User: The target is a thioredoxin-like fold domain-containing protein from Calditrichota: MSRKIKAILFTHPTCVGCGESIRRMQQWAEERDDLDFEVMSLAGASGHAQAARWHIHSVPTIIFDNNPRYHIMGIPSKTTFEQMMETVRAARTTGGE

The starting antibody Fv is: VH: EVQLQESGPSLVKPSQTLSLTCSVTGDTYTRDEWSWIRKFPGNKLEYMGYIFYDGDTDYHPSLKSRISITRDTSKNQYYLQLNSVTTEDTATYYCASNSEGVWGAGTTVTVSS VL: DIVLTQSPATLSVTPGDSVSLSCRASQSLIGLLHWYQQKSHESPRLLIKYASFLKSGIPSRFSGSGSGTDFTLSINSVETEDFGMYFCQQDDTPPETFGGGTKLEIK

Structure prediction before any mutation:
Amino acid sequence: MSRKIKAILFTHPTCVGCGESIRRMQQWAEERDDLDFEVMSLAGASGHAQAARWHIHSVPTIIFDNNPRYHIMGIPSKTTFEQMMETVRAARTTGGE
Amino acid sequence: EVQLQESGPSLVKPSQTLSLTCSVTGDTYTRDEWSWIRKFPGNKLEYMGYIFYDGDTDYHPSLKSRISITRDTSKNQYYLQLNSVTTEDTATYYCASNSEGVWGAGTTVTVSS
Amino acid sequence: DIVLTQSPATLSVTPGDSVSLSCRASQSLIGLLHWYQQKSHESPRLLIKYASFLKSGIPSRFSGSGSGTDFTLSINSVETEDFGMYFCQQDDTPPETFGGGTKLEIK
């Protein structure tokens, strides 16, 4: 039984790259069974508060496993996304030792 | 799966406060936003506001002076209060999980003398 | 407020027809546009999120497309259980708003 990795994409209505980031991340989440993807807009109160808490200053930005150490800034490439997924998995097992 | 059920009075007099409860059962997403939406006669939908998992709220600007959304997380219940109602507040009221896109069955409230 | 204009207001079809429902936004959206179905005496259910992504459990005859200000919900080969109201909804720019709906009814 493995817990899905959580990814939160932060967006803003004026963000040029955010639409493409949404499309890519949702597509990749549907191609696999280990990723839970959601979007938070800085224009909304909840997204604004969470971005402030994690010191997010640019969009698009993706935060993995509720840990701002694991982030991707800008439109993610598939290579960068897959490397981050591997990094997050490795961090989970290292913490278990 | 998550299930939502609205409850409260079906008839409220003008100038009174409308109070509704949303009871949530089943598997819930802990970081969810819990919303209240209403459907007026004529099928127009209005997003009223939400409460975030950490207790922060965001309200539609036209309702901000008279709406309150609160919660009791120990009971998995979310509450809507709408003060100083008029006949224009007659609608079907829904609660919803934003992350799941799941709505309750709705409860019809008539504001009438 | 972002106005979502849905057309047509009513669409009368025979089961087996393929249809397209339009949602036009008063300003450009970054893809935070969603589609709901509501049948008589039922709660709305989410069909499509982010303009084009089918919610798990929704039949593949439903699809969504569009970007910017113009969005389309398509139903390939309408079935009898598909009749009801269809709403688009945006959460791109507060306040969140809904379209006025399209009623899909049997001819």
């Amino acid at each position: 039984m493995s817990r899905k990795i959580k990814a939160i994409l932060f967006t803003h209505p004026t963000c040029v790259g955010c639409g493409e980031s949404i499309r890519r991340m949702q597509q990749w989440a549907e191609e696999r069974d280990d990723l839970d993807f959601e979007v938070m807009s800085l224009a909304g109160a909840s997204g604004h508060a969470q971005a402030a808490r994690w010191h997010i200053h640019s969009v698009p930005t993706i935060i993995f496993d509720n840990n701002p150490r694991y982030h991707i800034m800008g439109i993610p490439s598939k290579t960068t996304f897959e490397q981050m997924m591997e990094t997050v998995r490795a961090a989970r097992t290292t913490g278990g030792e | 799966e998550v299930q939502l059920q609205e409850s409260g009075p079906s008839l409220v007099k003008p100038s009174q406060t409308l109070s509704l409860t949303c009871s949530v059962t089943g598997d819930t997403y802990t970081r969810d936003e819990w919303s209240w939406i209403r459907k007026f006669p004529g099928n127009k939908l209005e997003y009223m506001g939400y409460i975030f998992y950490d207790g922060d709220t965001d309200y539609h600007p036209s309702l901000k002076s008279r709406i309150s959304i609160t919660r009791d997380t120990s009971k998995n219940q979310y509450y809507l209060q709408l003060n100083s109602v008029t006949t224009e507040d007659t609608a079907t009221y829904y609660c919803a999980s934003n992350s799941e896109g799941v709505w309750g069955a709705g409860t019809t409230v008539t504001v009438s003398s | 407020d972002i106005v979502l204009t849905q057309s047509p207001a009513t669409l009368s079809v025979t089961p087996g027809d393929s249809v397209s429902l339009s949602c036009r936004a008063s300003q450009s959206l970054i893809g935070l546009l969603h589609w709901y179905q509501q049948k008589s005496h039922e709660s709305p259910r989410l069909l499509i999120k982010y303009a084009s992504f089918l919610k798990s459990g929704i039949p593949s005859r439903f699809s969504g497309s569009g970007s910017g200000t113009d969005f389309t919900l398509s139903i390939n080969s309408v079935e009898t259980e598909d009749f009801g109201m269809y709403f688009c909804q945006q959460d791109d720019t507060p306040p969140e708003t809904f379209g006025g709906g399209t009623k899909l009814e049997i001819k």

Where does it sit?

Reply: The light chain covers target Pro13, helical Ile22 to Glu30, and strand residues Phe37 and Val39; the heavy chain meets Met40 and Ala45 to Arg53. Antibody residues carry H: or L:, numbered sequentially along each chain; target residues have no prefix. All structures and binding effects here come from computation, not experiment.

User: What about H:tyrosine 53 to leucine with L:leucine 32 to proline?

Reply: H:Tyr53 hydrogen-bonds to Gln50, and L:Leu32 rests against Ile22 and Val39. The pair is predicted to be severely damaging, leaving no reliable placement. Proline may distort CDR-L1.

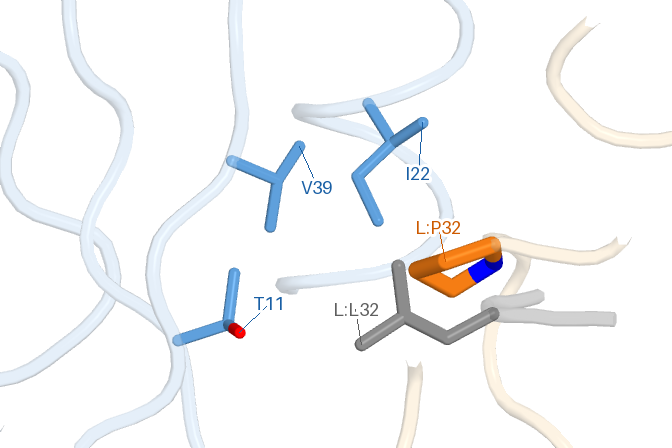
L:leucine 32 to proline near Ile22 and Val39, with old side chains gray, new ones orange and target residues blue. Only one of the repeated predictions is pictured each time, with dashes for its possible hydrogen bonds; the text follows the consensus of the predictions, so the two can differ.

User: L:tyrosine 50 to serine and L:leucine 54 to serine?

Reply: L:Tyr50 lies across Ile22, Gln26, Phe37 and Val39; L:Leu54 grazes Glu30. This candidate is far less likely to bind, by the model, and its position is uncertain. Serine probably cannot fill the ring's space.

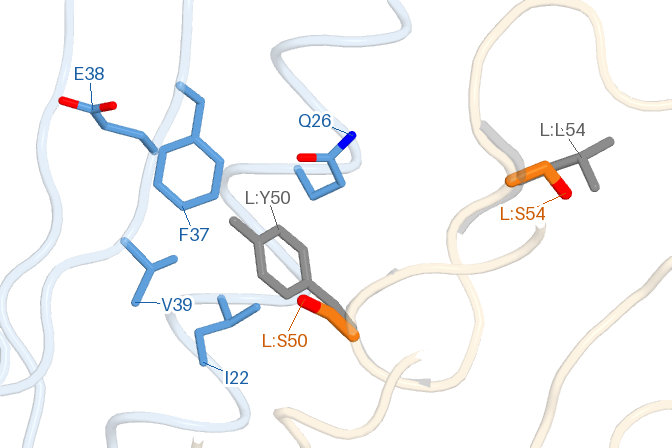
L:tyrosine 50 and L:leucine 54 to serine, overlaid on the earlier pose near Ile22, Phe37 and Val39.

User: H:glutamate 100 to lysine with L:phenylalanine 53 to leucine?

Reply: H:Glu100 has no lasting contact; L:Phe53 covers Arg23, Gln26, Gln27 and Glu30. These substitutions are expected to hurt badly. No dependable complex emerges, and either charge reversal or ring loss could be responsible.

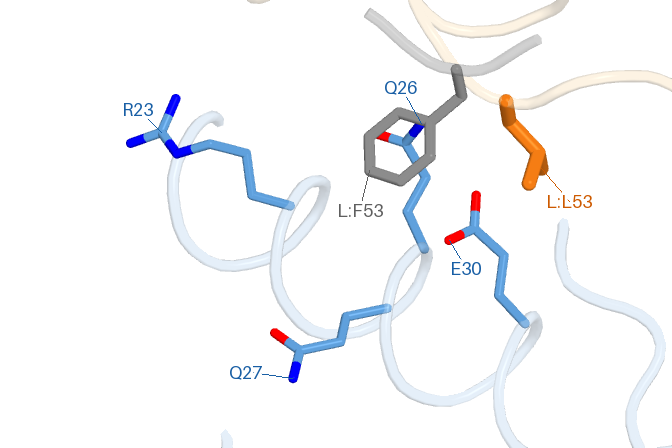
L:phenylalanine 53 to leucine beside Arg23, Gln26, Gln27 and Glu30.

User: L:phenylalanine 53 to tyrosine alone?

Reply: That adds a hydroxyl to the ring covering that helix. It is predicted to diminish binding sharply, with no settled pose. Apparently aromaticity is not enough; the hydroxyl may be hard to accommodate.

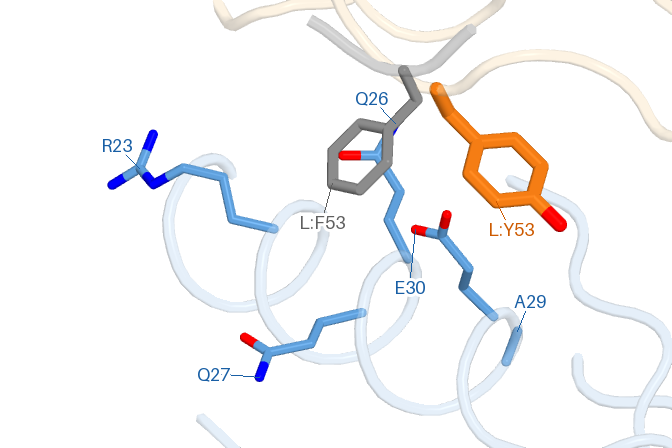
L:phenylalanine 53 to tyrosine beside Arg23, Gln26, Gln27 and Glu30.

User: L:isoleucine 30 to methionine?

Reply: L:Ile30 nestles against Thr11, Pro13 and Ile22. Methionine is expected to hurt greatly, and the docking becomes uncertain. This patch may prefer a compact, branched side chain to a long, flexible one.

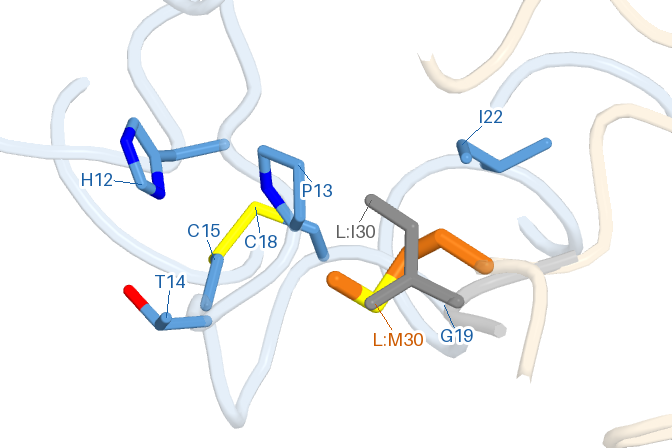
L:isoleucine 30 to methionine near Pro13 and Ile22.

User: H:arginine 31 to tyrosine and L:proline 94 to isoleucine?

Reply: H:Arg31 sits near the similarly charged Lys6, while L:Pro94 touches Ala43 and Gly44. The model makes binding much less likely and cannot place the antibody reliably. Any relief from repulsion seems outweighed, perhaps by added bulk.

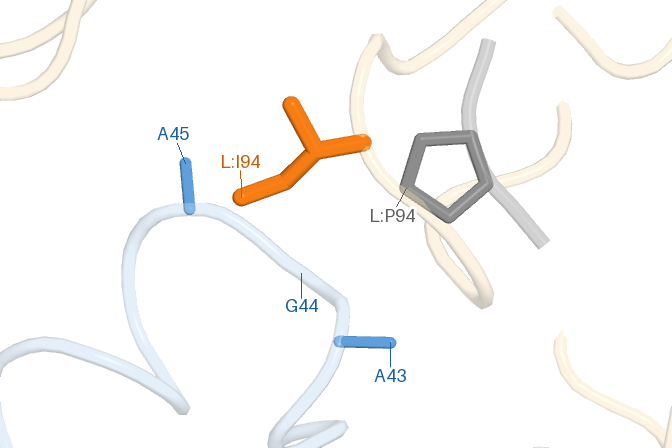
L:proline 94 to isoleucine beside Ala43, Gly44 and Ala45.

User: H:phenylalanine 52 to leucine with L:leucine 32 to methionine?

Reply: H:Phe52 contacts Met40 and Ser46; L:Leu32 contacts Ile22 and Val39. The prediction is heavy damage, without a trustworthy pose. Both stay hydrophobic, so shape probably matters at one or both positions.

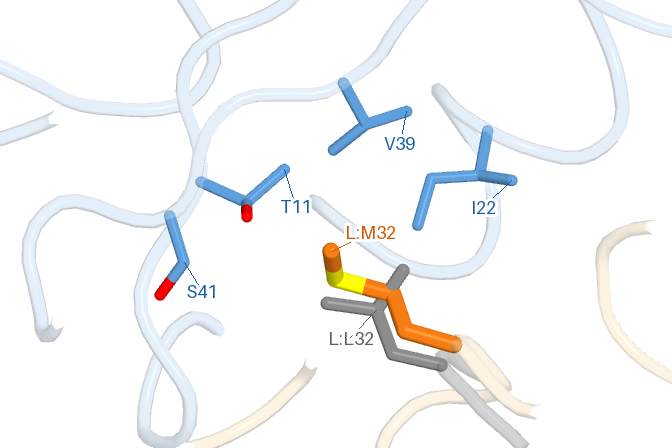
L:leucine 32 to methionine near Ile22 and Val39.

User: H:asparagine 98 to threonine and H:serine 99 to arginine?

Reply: Neither original CDR-H3 residue steadily touches the target. The pair is predicted to boost binding and becomes the incumbent. H:Arg99 hydrogen-bonds to the Val39 backbone, H:Asp58 gains a bond to the Ala45 backbone, and H:Thr98 stays out of contact. Arginine's reach plausibly helps, though its effect is not isolated.

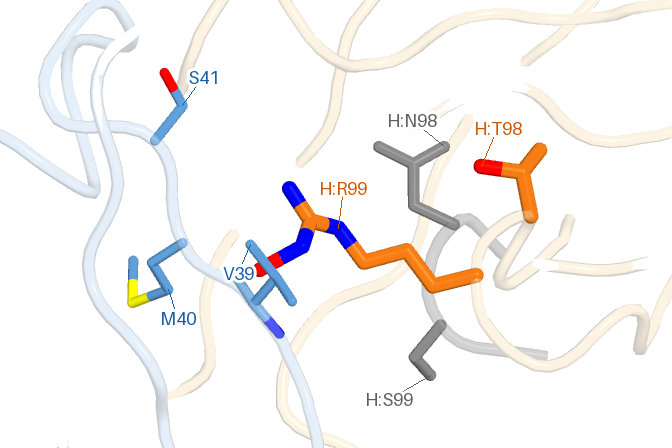
H:asparagine 98 to threonine and H:serine 99 to arginine near Val39 and Met40.

User: H:threonine 30 to arginine with H:arginine 99 to isoleucine?

Reply: H:Thr30 brushes Lys6 and Asp36, and H:Arg99 holds that Val39 bond. This is expected to hurt substantially. H:Arg30 finds no stable partner, and H:Ile99 merely leans on Glu38. Isoleucine's side chain cannot donate a hydrogen bond, which may explain the loss.

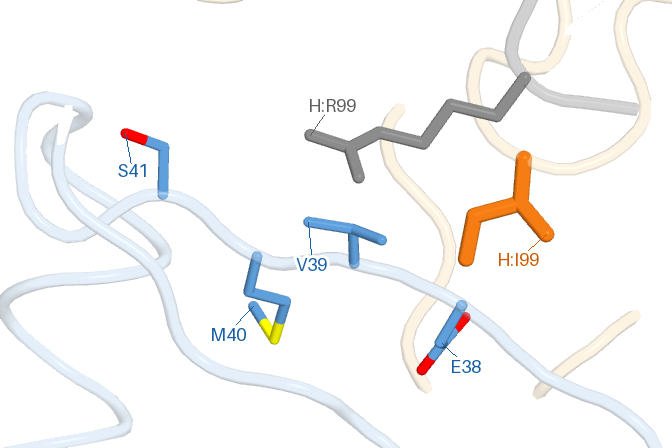
H:arginine 99 to isoleucine near Glu38 and Val39.

User: L:tyrosine 50 to phenylalanine and L:phenylalanine 53 to leucine?

Reply: These rings cover the helix around Gln26, with L:Tyr50 also reaching Phe37 and Val39. Predicted binding diminishes steeply, and no convincing pose remains. The missing hydroxyl, the missing ring or both could matter.

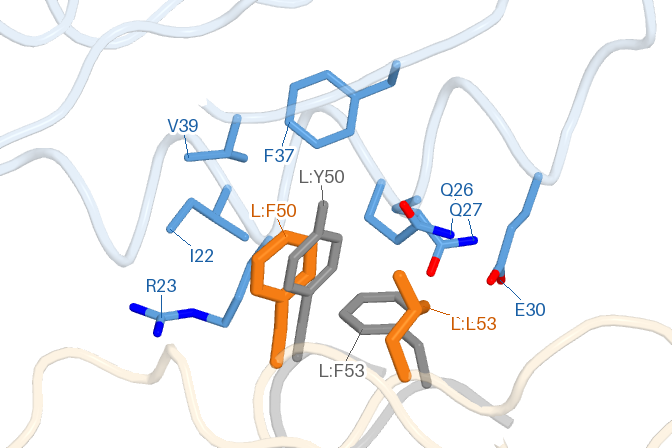
L:tyrosine 50 to phenylalanine and L:phenylalanine 53 to leucine, overlaid on the earlier pose near Gln26 and Val39.

User: H:tyrosine 53 to threonine with H:aspartate 58 to histidine?

Reply: H:Tyr53 bonds to Gln50; H:Asp58 touches Ala45 and bonds to its backbone. This candidate is much less likely to bind, by the model, with no clear placement. Histidine might crowd Ala45, but the substitutions cannot be separated.

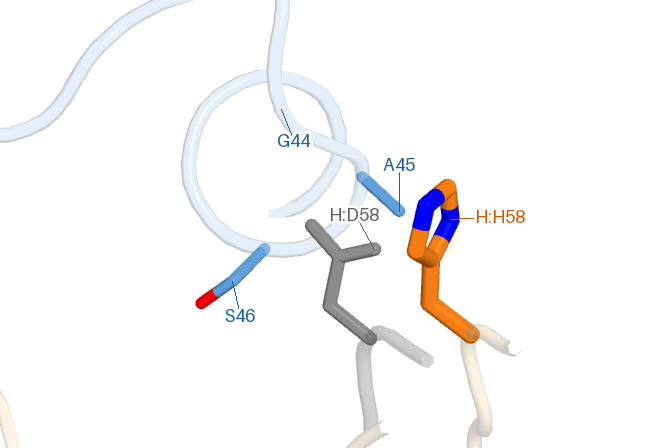
H:aspartate 58 to histidine near Gly44, Ala45 and Ser46.

User: L:proline 94 to serine?

Reply: The proline lies against Ala43 and Gly44. Serine is predicted to be advantageous and joins the incumbent. It keeps the Gly44 contact and forms a backbone-to-backbone hydrogen bond with Ala43, which L:Thr93 now touches too. H:Glu33 bonds to Ser46, while H:Asp58 loses its Ala45 bond. Serine supplies the backbone NH that proline lacks; so does isoleucine, so small size may also count.

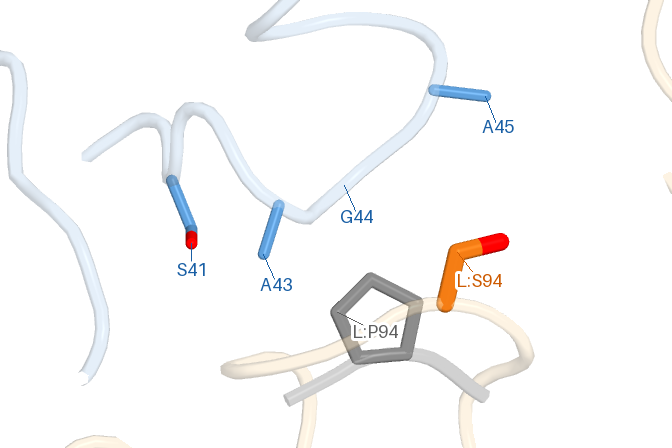
L:proline 94 to serine beside Ala43 and Gly44.

User: H:tyrosine 53 to leucine with L:aspartate 92 to glutamate?

Reply: H:Tyr53 now only skims Gln50; L:Asp92 touches Pro13 and bonds through its backbone to Ser41. The pair is expected to help, and both carry forward. L:Glu92 keeps the same contacts, H:Leu53 has no steady ones, and some packing on Met40 and Ile22 disappears, so contacts do not explain the gain. Leucine's acceptance here suggests that proline was the first candidate's problem.

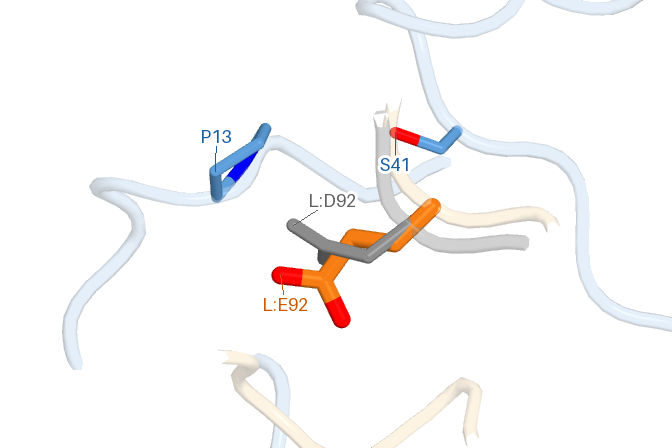
L:aspartate 92 to glutamate beside Pro13 and Ser41.

User: H:aspartate 56 to glutamate and L:aspartate 91 to tryptophan?

Reply: H:Asp56 forms a salt bridge with Arg53; L:Asp91 hardly reaches Ser41. The pair is predicted to be tolerated, without benefit, so the incumbent stays. H:Glu56 preserves the bridge and L:Trp91 settles against Val39. Extra contact apparently need not bring improvement.

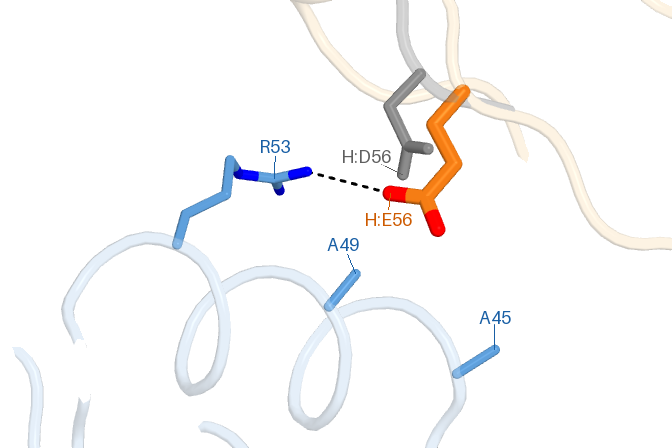
H:aspartate 56 to glutamate near Ala49 and Arg53.

User: H:aspartate 56 to tyrosine with L:leucine 54 to histidine?

Reply: The aspartate pairs with Arg53, and the leucine grazes Glu30. Predicted binding is about unchanged, and neither substitution is kept. H:Tyr56 trades the bridge for packing on Ala49, L:His54 makes no lasting contact, and L:Tyr50 shifts from Ile22 and Gln26 toward Glu38. This bridge seems replaceable.

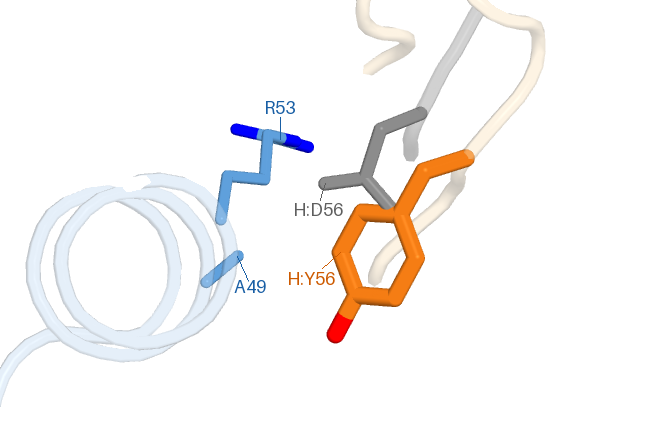
H:aspartate 56 to tyrosine near Ala49 and Arg53.

User: H:phenylalanine 52 to isoleucine and L:tyrosine 50 to aspartate?

Reply: H:Phe52 rests on Ser46 and Arg53; L:Tyr50 spans Ile22, Gln26, Phe37 and Val39, also bonding to the Val39 backbone. The model expects this to hurt severely. H:Ile52 loses steady contact, L:Asp50 scarcely reaches Val39, and H:Asp56 loses its bridge. New hydrogen bonds to Gly44 and Ala45 apparently cannot replace the rings.

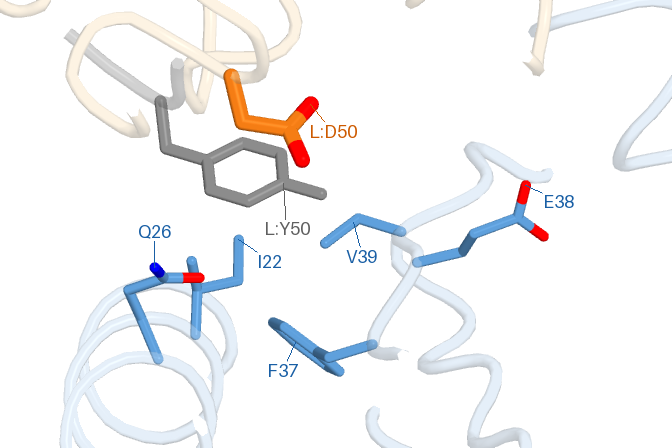
L:tyrosine 50 to aspartate near Ile22, Gln26, Phe37 and Val39.

User: Which design comes out best?

Reply: The incumbent with H:Leu53, H:Thr98, H:Arg99, L:Glu92 and L:Ser94 has a confidently modelled interface and is far likelier than the start to bind, by the model: VH: EVQLQESGPSLVKPSQTLSLTCSVTGDTYTRDEWSWIRKFPGNKLEYMGYIFLDGDTDYHPSLKSRISITRDTSKNQYYLQLNSVTTEDTATYYCASTREGVWGAGTTVTVSS VL: DIVLTQSPATLSVTPGDSVSLSCRASQSLIGLLHWYQQKSHESPRLLIKYASFLKSGIPSRFSGSGSGTDFTLSINSVETEDFGMYFCQQDETSPETFGGGTKLEIK

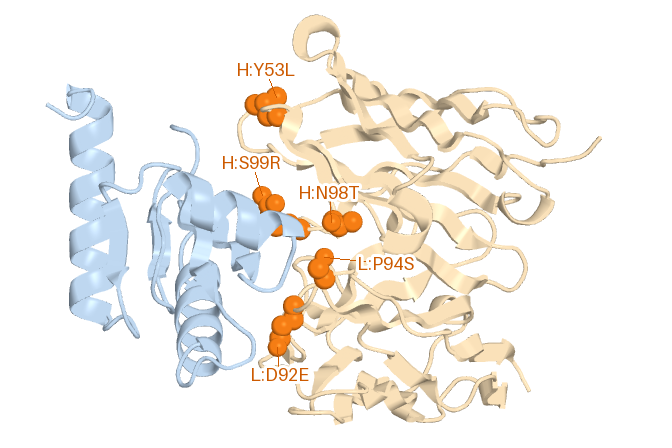
The whole final complex, target pale blue and binder pale orange, with side chains that differ from the start as orange spheres.

User: What does this target want from a binder?

Reply: The predictions favor a light-chain core of L:Tyr50 between helix and strand, L:Phe53 on Arg23 and Gln26, and branched hydrophobic L:Ile30 and L:Leu32 on Pro13 and Val39, respectively. They also favor aromatic H:Phe52 against Ser46 and Arg53.

Around these, they favor a small residue with a backbone NH at L:94, and long, positive H:Arg99, which finally pairs with Glu38 and touches Met40. L:Glu92 meets Pro13 and Ser41, while acidic H:Asp32 and H:Asp54 complement Lys6 and Arg53. H:56 appears more permissive.

They argue against tyrosine at L:53 and methionine at L:30. Shrinking the core rings, replacing L:Leu32 or putting isoleucine at H:99 also looks risky, though that evidence comes from paired substitutions.